# Tuning a minibinder against a plant C2 domain

The target is a C2 domain-containing protein from the Pentapetalae, a large group of flowering plants, and the sequence used here may be just one domain of it. The site centers on an exposed β-strand and the loop leading into it, with neighboring strands alongside. The effects on binding described here may be plausible, but they and the structures behind them are computed, never measured.

Target sequence: MDNPIGVLKIRIKRGLNLAVRDSKASDPYVVIKTDKLVTTLLFLFSFYSVTFAMRVKTRFVKKDCNPEWDEEFDFPIYDPELPVRVKVYDHDTFTLDDKMGYAEIDVKPILEALNMTKENHHPSGTVLTTIQPIRTNFLAEESNIMWENNKIFQEMCLRLRMVERGLVELEVTWINNPDPGSNT

Starting binder, 64 residues: LPDSPQELIIKVERGGKVAVWSKIVNKNTSVDDVIDQAREWMKKEGLLSDEEIEPVLKELRDYL

Backbone model:
């Protein structure tokens, strides 16, 4: 029986300079998905897999390439090696929505920073670590992981991939695993 | 269950076959109803035996 390691609270703040699709300004919205792998080939005679996921989407914002969604969602996290996927779409009432790029939120640095707080007390506003933009992450600029109000907090500006332009600004807060019972 | 609506997705893969089920859930959604609906879906798809289904549903209850 698996329990989450914690909850990632994600606030999708806004898009910046998002791509335009075909005829005019886009009607962008964000889709966020997290996964939990429940069963694999871990059982000797079982060659199947089962995955649970939670998926949300923001509202779309009409004709705005700098949309301010400002929506917040909570996601239980079970496996830090599975990225939180962020995708942007252009809403179309009568046709399939066009893809406007994707990014990922990496939970591992957040968990590493959380471990640093277990041995020391930190005042609110302390920068625990700074994550640099590199080719393998989606950061468009450096991002501080902060200790605020006894919680890990991180602001991120993510550069969307598979699209010619666009950034997504978001915030995350980490909430430690409440005690869900046995077998944690 | 989440305060705001989220799409719960269950994906089962076996022998190259994939079945996907989803349901919009929130804090007002009955966990027992979700479990019952997921059970009926998994039985209908036939990719898992009853003995394989029940452990998955136990994990789903804990996930919700």
């Amino acid at each position: 029986m698996d329990n989450p390691i914690g909850v990632l609270k994600i606030r999708i703040k806004r898009g910046l300079n998002l791509a335009v699709r075909d005829s005019k300004a886009s009607d962008p919205y964000v889709v966020i998905k997290t996964d939990k792998l429940v069963t694999t080939l871990l059982f000797l005679f079982s060659f199947y897999s089962v995955t649970f996921a939670m998926r949300v989407k923001t509202r779309f914002v009409k004709k705005d390439c700098n949309p301010e969604w400002d929506e917040e969602f909570d996601f239980p996290i079970y496996d830090p090696e599975l990225p939180v996927r962020v995708k942007v779409y252009d809403h179309d009432t009568f046709t399939l929505d066009d893809k406007m790029g994707y990014a990922e939120i990496d939970v591992k640095p957040i968990l590493e920073a959380l471990n640093m707080t277990k041995e020391n007390h930190h005042p609110s506003g302390t920068v625990l670590t700074t994550i640099q933009p590199i080719r393998t992450n989606f950061l468009a600029e450096e991002s501080n992981i902060m200790w605020e109000n006894n919680k890990i907090f991180q602001e991120m500006c993510l550069r969307l991939r598979m699209v010619e332009r666009g950034l997504v600004e978001l915030e995350v807060t980490w909430i430690n695993n409440p005690d869900p019972g046995s077998n944690t | 269950l989440p305060d705001s609506p989220q799409e719960l997705i269950i994906k089962v893969e076996r022998g190259g076959k994939v079945a996907v089920w989803s349901k919009i859930v929130n804090k007002n959604t009955s966990v027992d109803d979700v479990i019952d609906q997921a059970r009926e879906w998994m039985k209908k798809e036939g990719l898992l035996s009853d003995e394989e289904i029940e452990p998955v549903l136990k994990e789903l209850r804990d996930y919700l």

The binder's first strand pairs with the target's through backbone hydrogen bonds, from binder Glu7, Ile9, Lys11 and Glu13 to target Arg55, Ala53, Thr51 and Ser49, respectively. The binder's second helix lies over target Val38, Val50, Phe52 and Met54. Each step alters the best design so far, called the reference, and is judged against it. Changes always refer to binder residues.

## The N-terminal loop and the strands

Step 1 makes P2K/V25I, and the modelled interaction gets stronger. Position 2, in the binder's N-terminal loop, has no steady contact with the target as either proline or lysine. Position 25, on the second strand, rests against target Met54 before and after, while binder Gln6 loses a hydrogen bond to the backbone of target Asp74. Isoleucine suits a strand and may fill the space beside the methionine better, but the contacts do not explain the gain, and neither change is tested alone. Both are carried forward in the new reference.

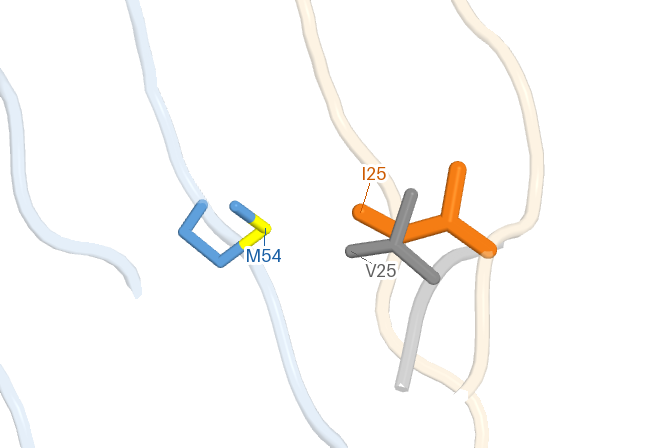
V25I beside target Met54, with the old side chain in gray, the new one in orange and target residues in blue. The close-ups each come from a single predicted structure, whose polar contacts are dashed; the description keeps to bonds found in a majority of the models.

With K2A/Q6L in step 2, predicted affinity falls. Binder Ala2 now touches target Pro76. Gln6 lies against target Met54 and Val56, whereas Leu6 keeps Val56 and trades Met54 for Phe75 and Pro76. Binder Ser4 gains a hydrogen bond to the backbone of target Asp74, but binder Leu8 and Ile25 both leave Met54. The new contacts may come at the expense of the nonpolar cover around that methionine. The pair is dropped.

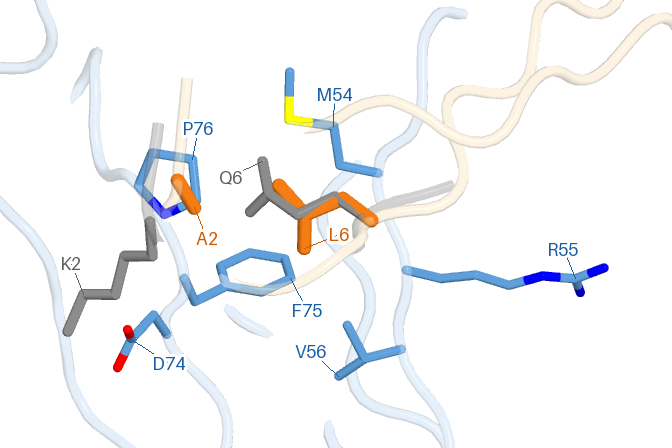
Q6L and K2A with target Met54, Val56 and Asp74 to Pro76, the old binder laid onto the new pose.

Step 3, I9Y/R14F, is predicted to impair binding. On the binder's first strand, Tyr9 keeps isoleucine's backbone bond to target Ala53 and its contact with Arg55. Phe14 touches target Tyr48, as arginine does, and adds Phe47. No loss of contact accounts for the result, so the reference stays, with the lesson that extra aromatic contact does not guarantee a better prediction.

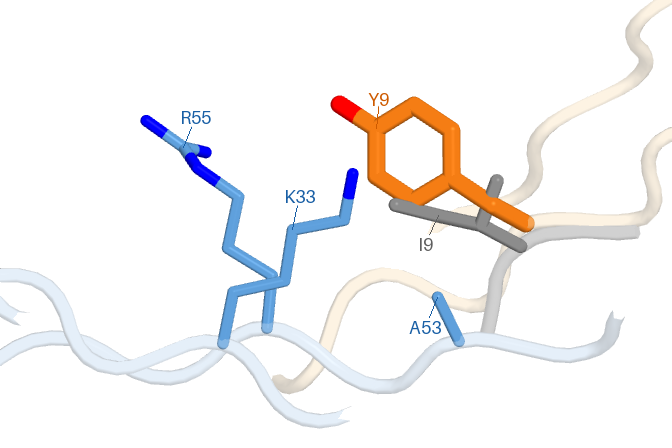
I9Y with target Lys33, Ala53 and Arg55.

## The end of the second helix

In step 4, Y63S is predicted to destabilize the complex severely. In the reference, binder Tyr63 nestles among target Lys36, Phe52, Ala53, Met54 and Tyr78 and forms a hydrogen bond to the Met54 backbone. Ser63 makes hydrogen bonds to target Lys36 and, through backbone, to Tyr78, but is too small to supply the packing. This lone change suggests that both the broad ring and the reach of its hydroxyl could matter. Tyrosine stays.

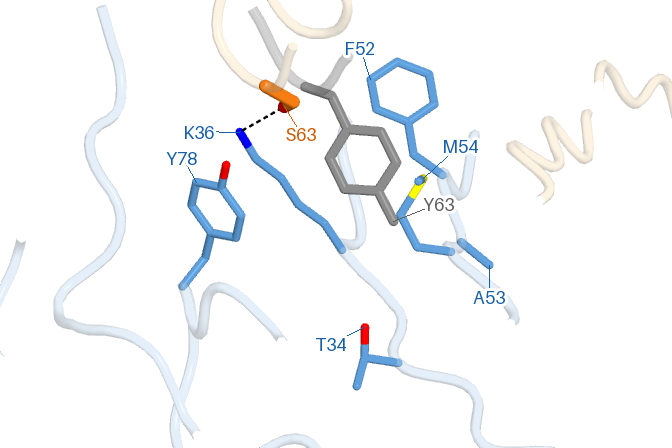
Y63S among target Thr34, Lys36, Phe52, Ala53, Met54 and Tyr78.

Step 5 tries I9W/Y63V, and the design is far less likely to bind, by the model. The binder can no longer be placed on the target with confidence, so there are no new contacts to interpret. Valine lacks the ring and hydroxyl of binder Tyr63, which fits step 4, but a bulky tryptophan replacing Ile9 against target Arg55 could also contribute. Neither is kept.

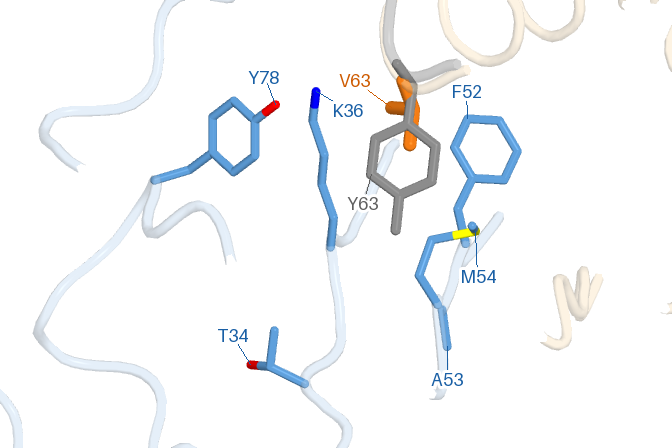
Y63V with target Thr34, Lys36, Phe52, Ala53, Met54 and Tyr78.

## The loop near target Asp74

K2L, alone in step 6, makes the modelled interaction weaker. Binder Lys2 has no steady partner, while Leu2 settles against target Asp74. A hydrocarbon side chain offers little to a carboxylate, and lysine may provide a loose electrostatic attraction even without a fixed contact. That reading also fits the alanine in step 2, and Lys2 is retained.

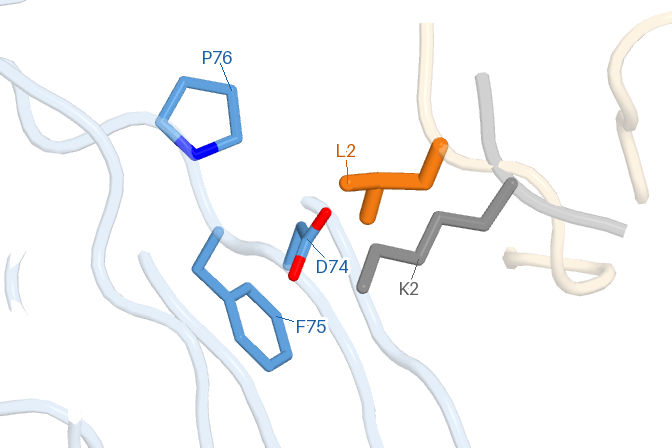
K2L near target Asp74, Phe75 and Pro76, the old binder laid onto the new pose.

## The helix over target Val50 and Phe52

Step 7 introduces Q6I/V56Y, and predicted affinity is about the same. Binder Ile6 keeps glutamine's contacts with target Met54 and Val56. The binder's own Val56 sits on target Val50 and Phe52; tyrosine there gives up Phe52, keeps Val50, reaches Val38, and both touches and hydrogen-bonds to Thr39 and Tyr48. Binder Glu13 picks up target Phe47, but binder Leu8 and Ile25 lose Met54, and Glu52 loses Tyr48. Gains and losses may simply cancel. The reference is unchanged.

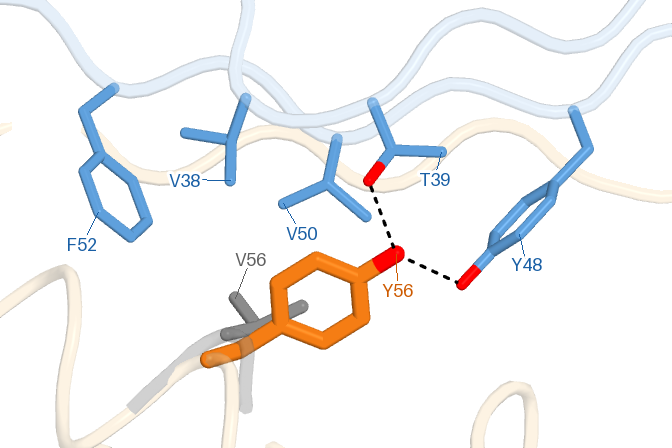
V56Y with target Val38, Thr39, Tyr48, Val50 and Phe52.

After L60V in step 8, predicted affinity falls sharply. Valine still touches target Phe52, as leucine does, but binder Ile10 and Val56 lose that ring, and binder Tyr63 loses target Lys36. A new contact between binder Glu52 and target Phe43 does not compensate. Valine is shorter and, being β-branched, less comfortable in a helix, so it probably unsettles the whole cluster around Phe52. Leu60 remains.

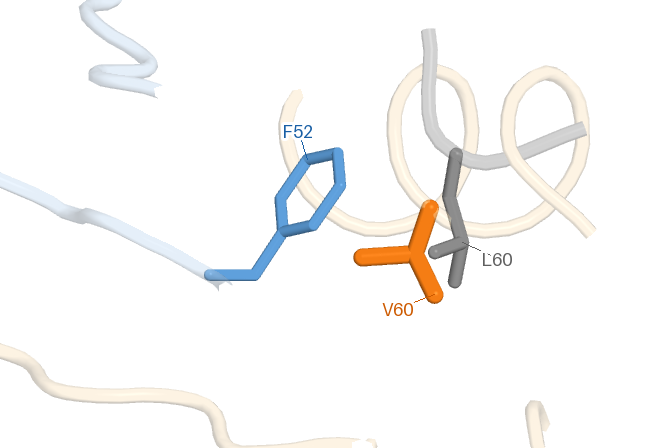
L60V against target Phe52.

## The rim, from target Phe73 to Tyr48

Step 9, S4Y, is predicted to stabilize the complex. Ser4, in the binder's N-terminal loop, only grazes target Phe73. Tyr4 lies against both Phe73 and target Val56 and forms a hydrogen bond to the Asp74 backbone, while binder Lys2 gains a salt bridge to Asp74. The ring seems to cover a nonpolar patch that serine leaves open, perhaps steadying the loop so that the lysine can find its partner. This design becomes the reference.

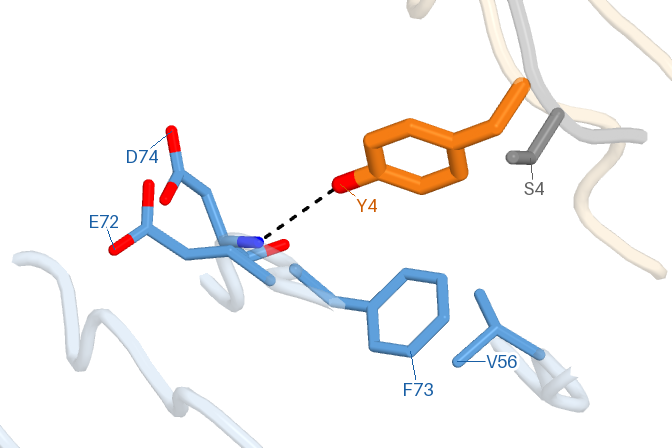
S4Y with target Val56, Glu72, Phe73 and Asp74.

Step 10 pairs two helix changes, E52S/E59M, and the modelled interaction holds roughly steady. Binder Glu52 rests on target Tyr48, whereas serine only brushes Tyr48 and Leu42. Binder Met59 keeps glutamate's packing on target Val38 and Phe52 but gives up a salt bridge to Lys36 and a hydrogen bond to the Met1 backbone. Such polar contacts may be worth little when water competes for them. The pair is not adopted.

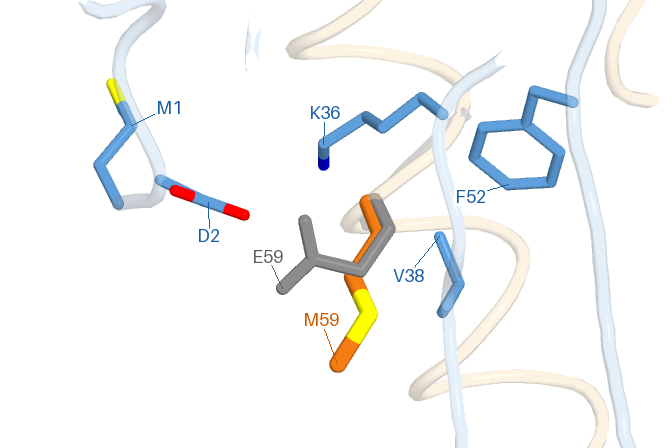
E59M with target Met1, Asp2, Lys36, Val38 and Phe52.

Y4L/E13H, in step 11, is predicted to impair binding. Binder Leu4 holds on to target Phe73 but loses Val56 and the bond to the Asp74 backbone, and the salt bridge from binder Lys2 disappears. His13 preserves glutamate's backbone pairing with target Ser49. The visible losses point to position 4, although the histidine cannot be cleared. Both changes are discarded.

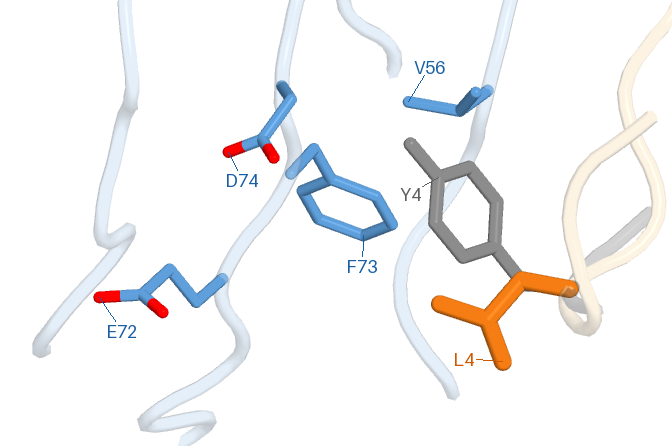
Y4L with target Val56, Glu72, Phe73 and Asp74.

## The two ends of the binder

Step 12 makes Y4H/Y63W, and the modelled interaction gets much weaker. Like leucine, binder His4 retains only target Phe73, and the Lys2 salt bridge goes again. Binder Trp63 keeps tyrosine's packing partners and adds target Ala53, but exchanges the hydrogen bond to the Met54 backbone for a backbone bond involving Tyr78. The cost cannot be divided between the changes, though the result suggests that an aromatic ring alone does not reproduce what tyrosine offers. The reference keeps both tyrosines.

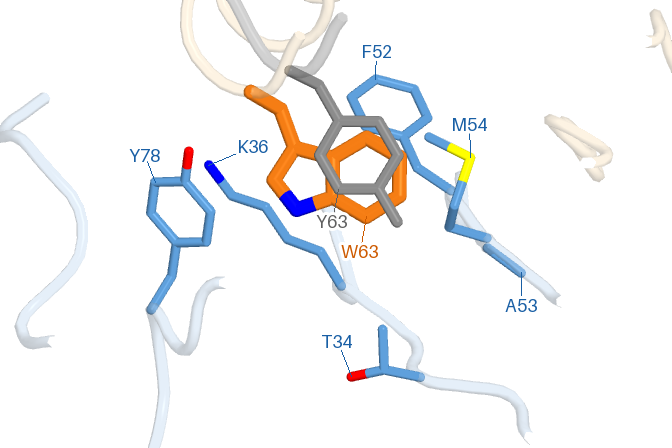
Y63W among target Thr34, Lys36, Phe52, Ala53, Met54 and Tyr78.

## The paired strand and the helix beside it

With E13L/V56L in step 13, the design is about as likely to bind, by the model. Binder residue 13 pairs with target Ser49 through its backbone, which leucine supplies as well as glutamate. Binder Leu56 keeps target Val50 and shifts from Phe52 to Val38, and binder Tyr63 adds Ala53. As in step 7, position 56 appears to accept a larger side chain that stays on Val50. The reference stands.

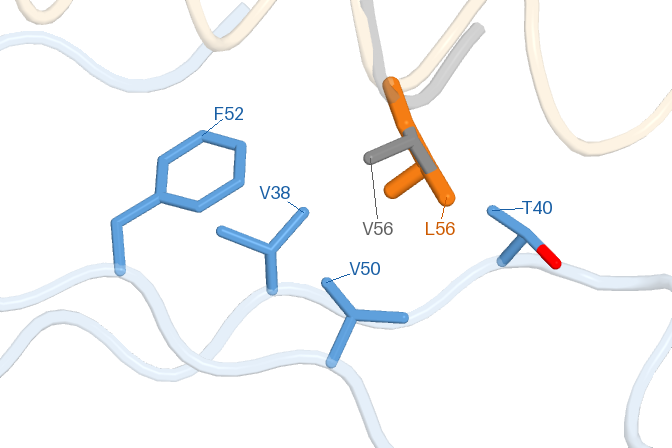
V56L with target Val38, Thr40, Val50 and Phe52.

Step 14, E7D/L60H, is predicted to destabilize the complex greatly. Binder Asp7 preserves the backbone bond and salt bridge to target Arg55 and also lies against it. His60 still meets target Phe52 and adds Lys36 and Val38, while binder Glu59 loses Phe52. A polar ring in this largely nonpolar spot is the likelier cause, given the sensitivity seen in step 8, but aspartate's poor fit to strands may add to it. Neither change survives.

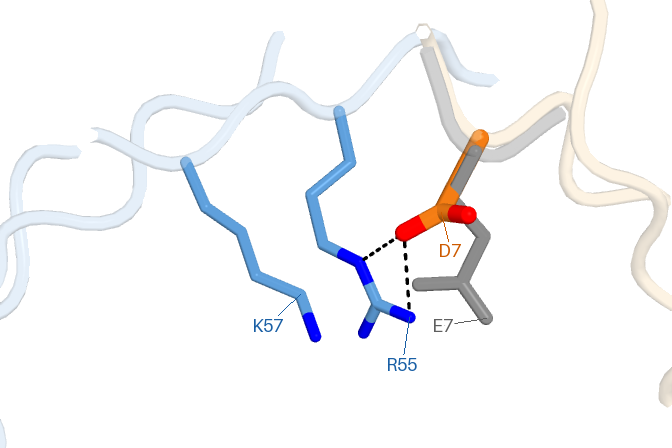
E7D with target Arg55 and Lys57.

Step 15 tests E13L/E59Y, and predicted affinity barely moves. Binder Leu13 again keeps the backbone bond to target Ser49. Binder Tyr59 covers target Val38 and Phe52 and touches Met1, while glutamate's bonds to Lys36 and Met1 are lost. Together with step 10, this suggests that position 59 can serve through packing without a charge. The pair is set aside.

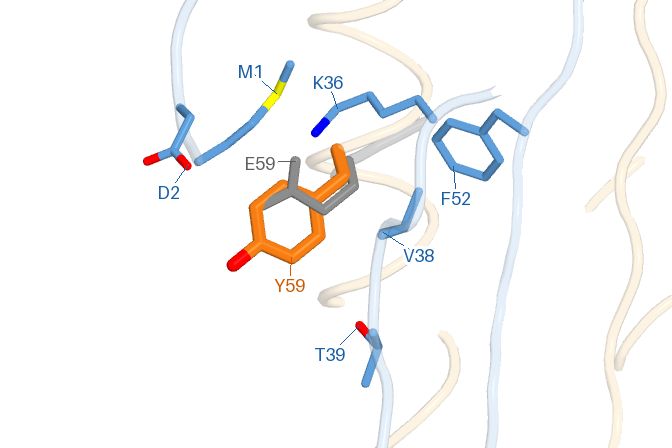
E59Y with target Met1, Asp2, Lys36, Val38, Thr39 and Phe52.

In step 16, L8Y leaves the modelled interaction essentially unchanged. Tyrosine takes over leucine's contact with target Met54, while binder Ile25 and Tyr63 stop packing on it. Binder Ile9 and Tyr63 gain target Ala53, and binder Lys2 presses against Asp74. The larger ring seems to redistribute contacts without adding much, so Leu8 stays.

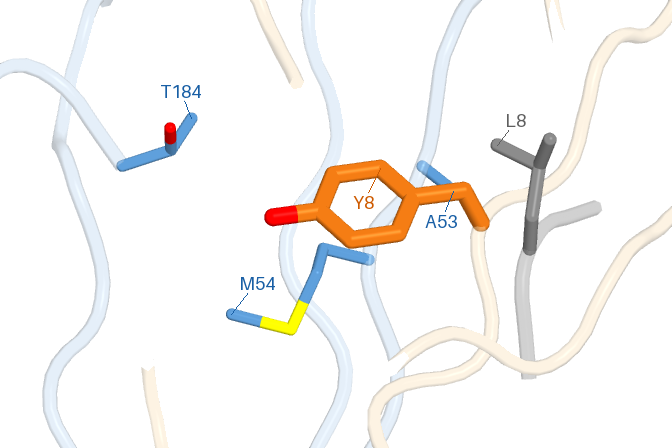
L8Y with target Ala53, Met54 and Thr184.

## The whole interface

The best design is the reference from step 9, carrying P2K/S4Y/V25I. Its interface is modelled with confidence, and it is predicted to bind far better than the starting binder.

Final binder: LKDYPQELIIKVERGGKVAVWSKIINKNTSVDDVIDQAREWMKKEGLLSDEEIEPVLKELRDYL

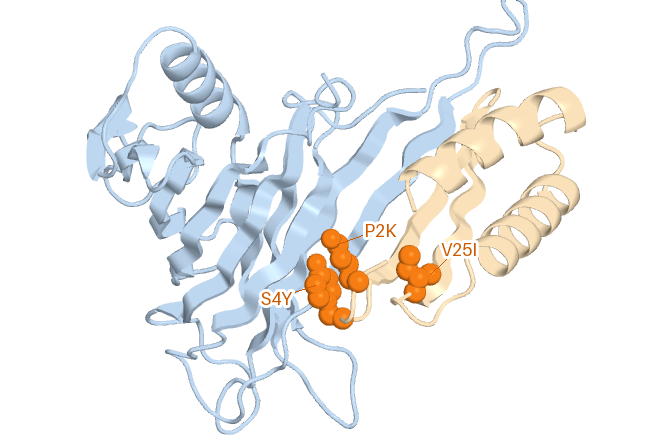
The whole final complex, with the target in pale blue, the binder in pale orange and the side chains that differ from the start as orange spheres.

The predictions favor a binder that pairs its backbone with the target strand from Ser49 to Arg55 and covers Val50, Phe52 and Met54 with well-fitted, mostly nonpolar side chains. In the binder's helix, they favor leucine at 60 against target Phe52 and tyrosine at 63, which combines broad packing with a bond to the Met54 backbone. In the binder's loop, they favor tyrosine at 4 over target Val56 and Phe73, with lysine at 2 near Asp74. Isoleucine at 25 accompanies a predicted gain, though its own share is unknown.

Binder positions 8, 13, 52, 56 and 59 look more tolerant, with no clear predicted benefit from the replacements tried. The predictions argue against shortening Leu60 or making it polar, replacing either key tyrosine, and putting a nonpolar residue at 2. Large aromatics at binder position 9 also look unpromising, though they appear only alongside other changes.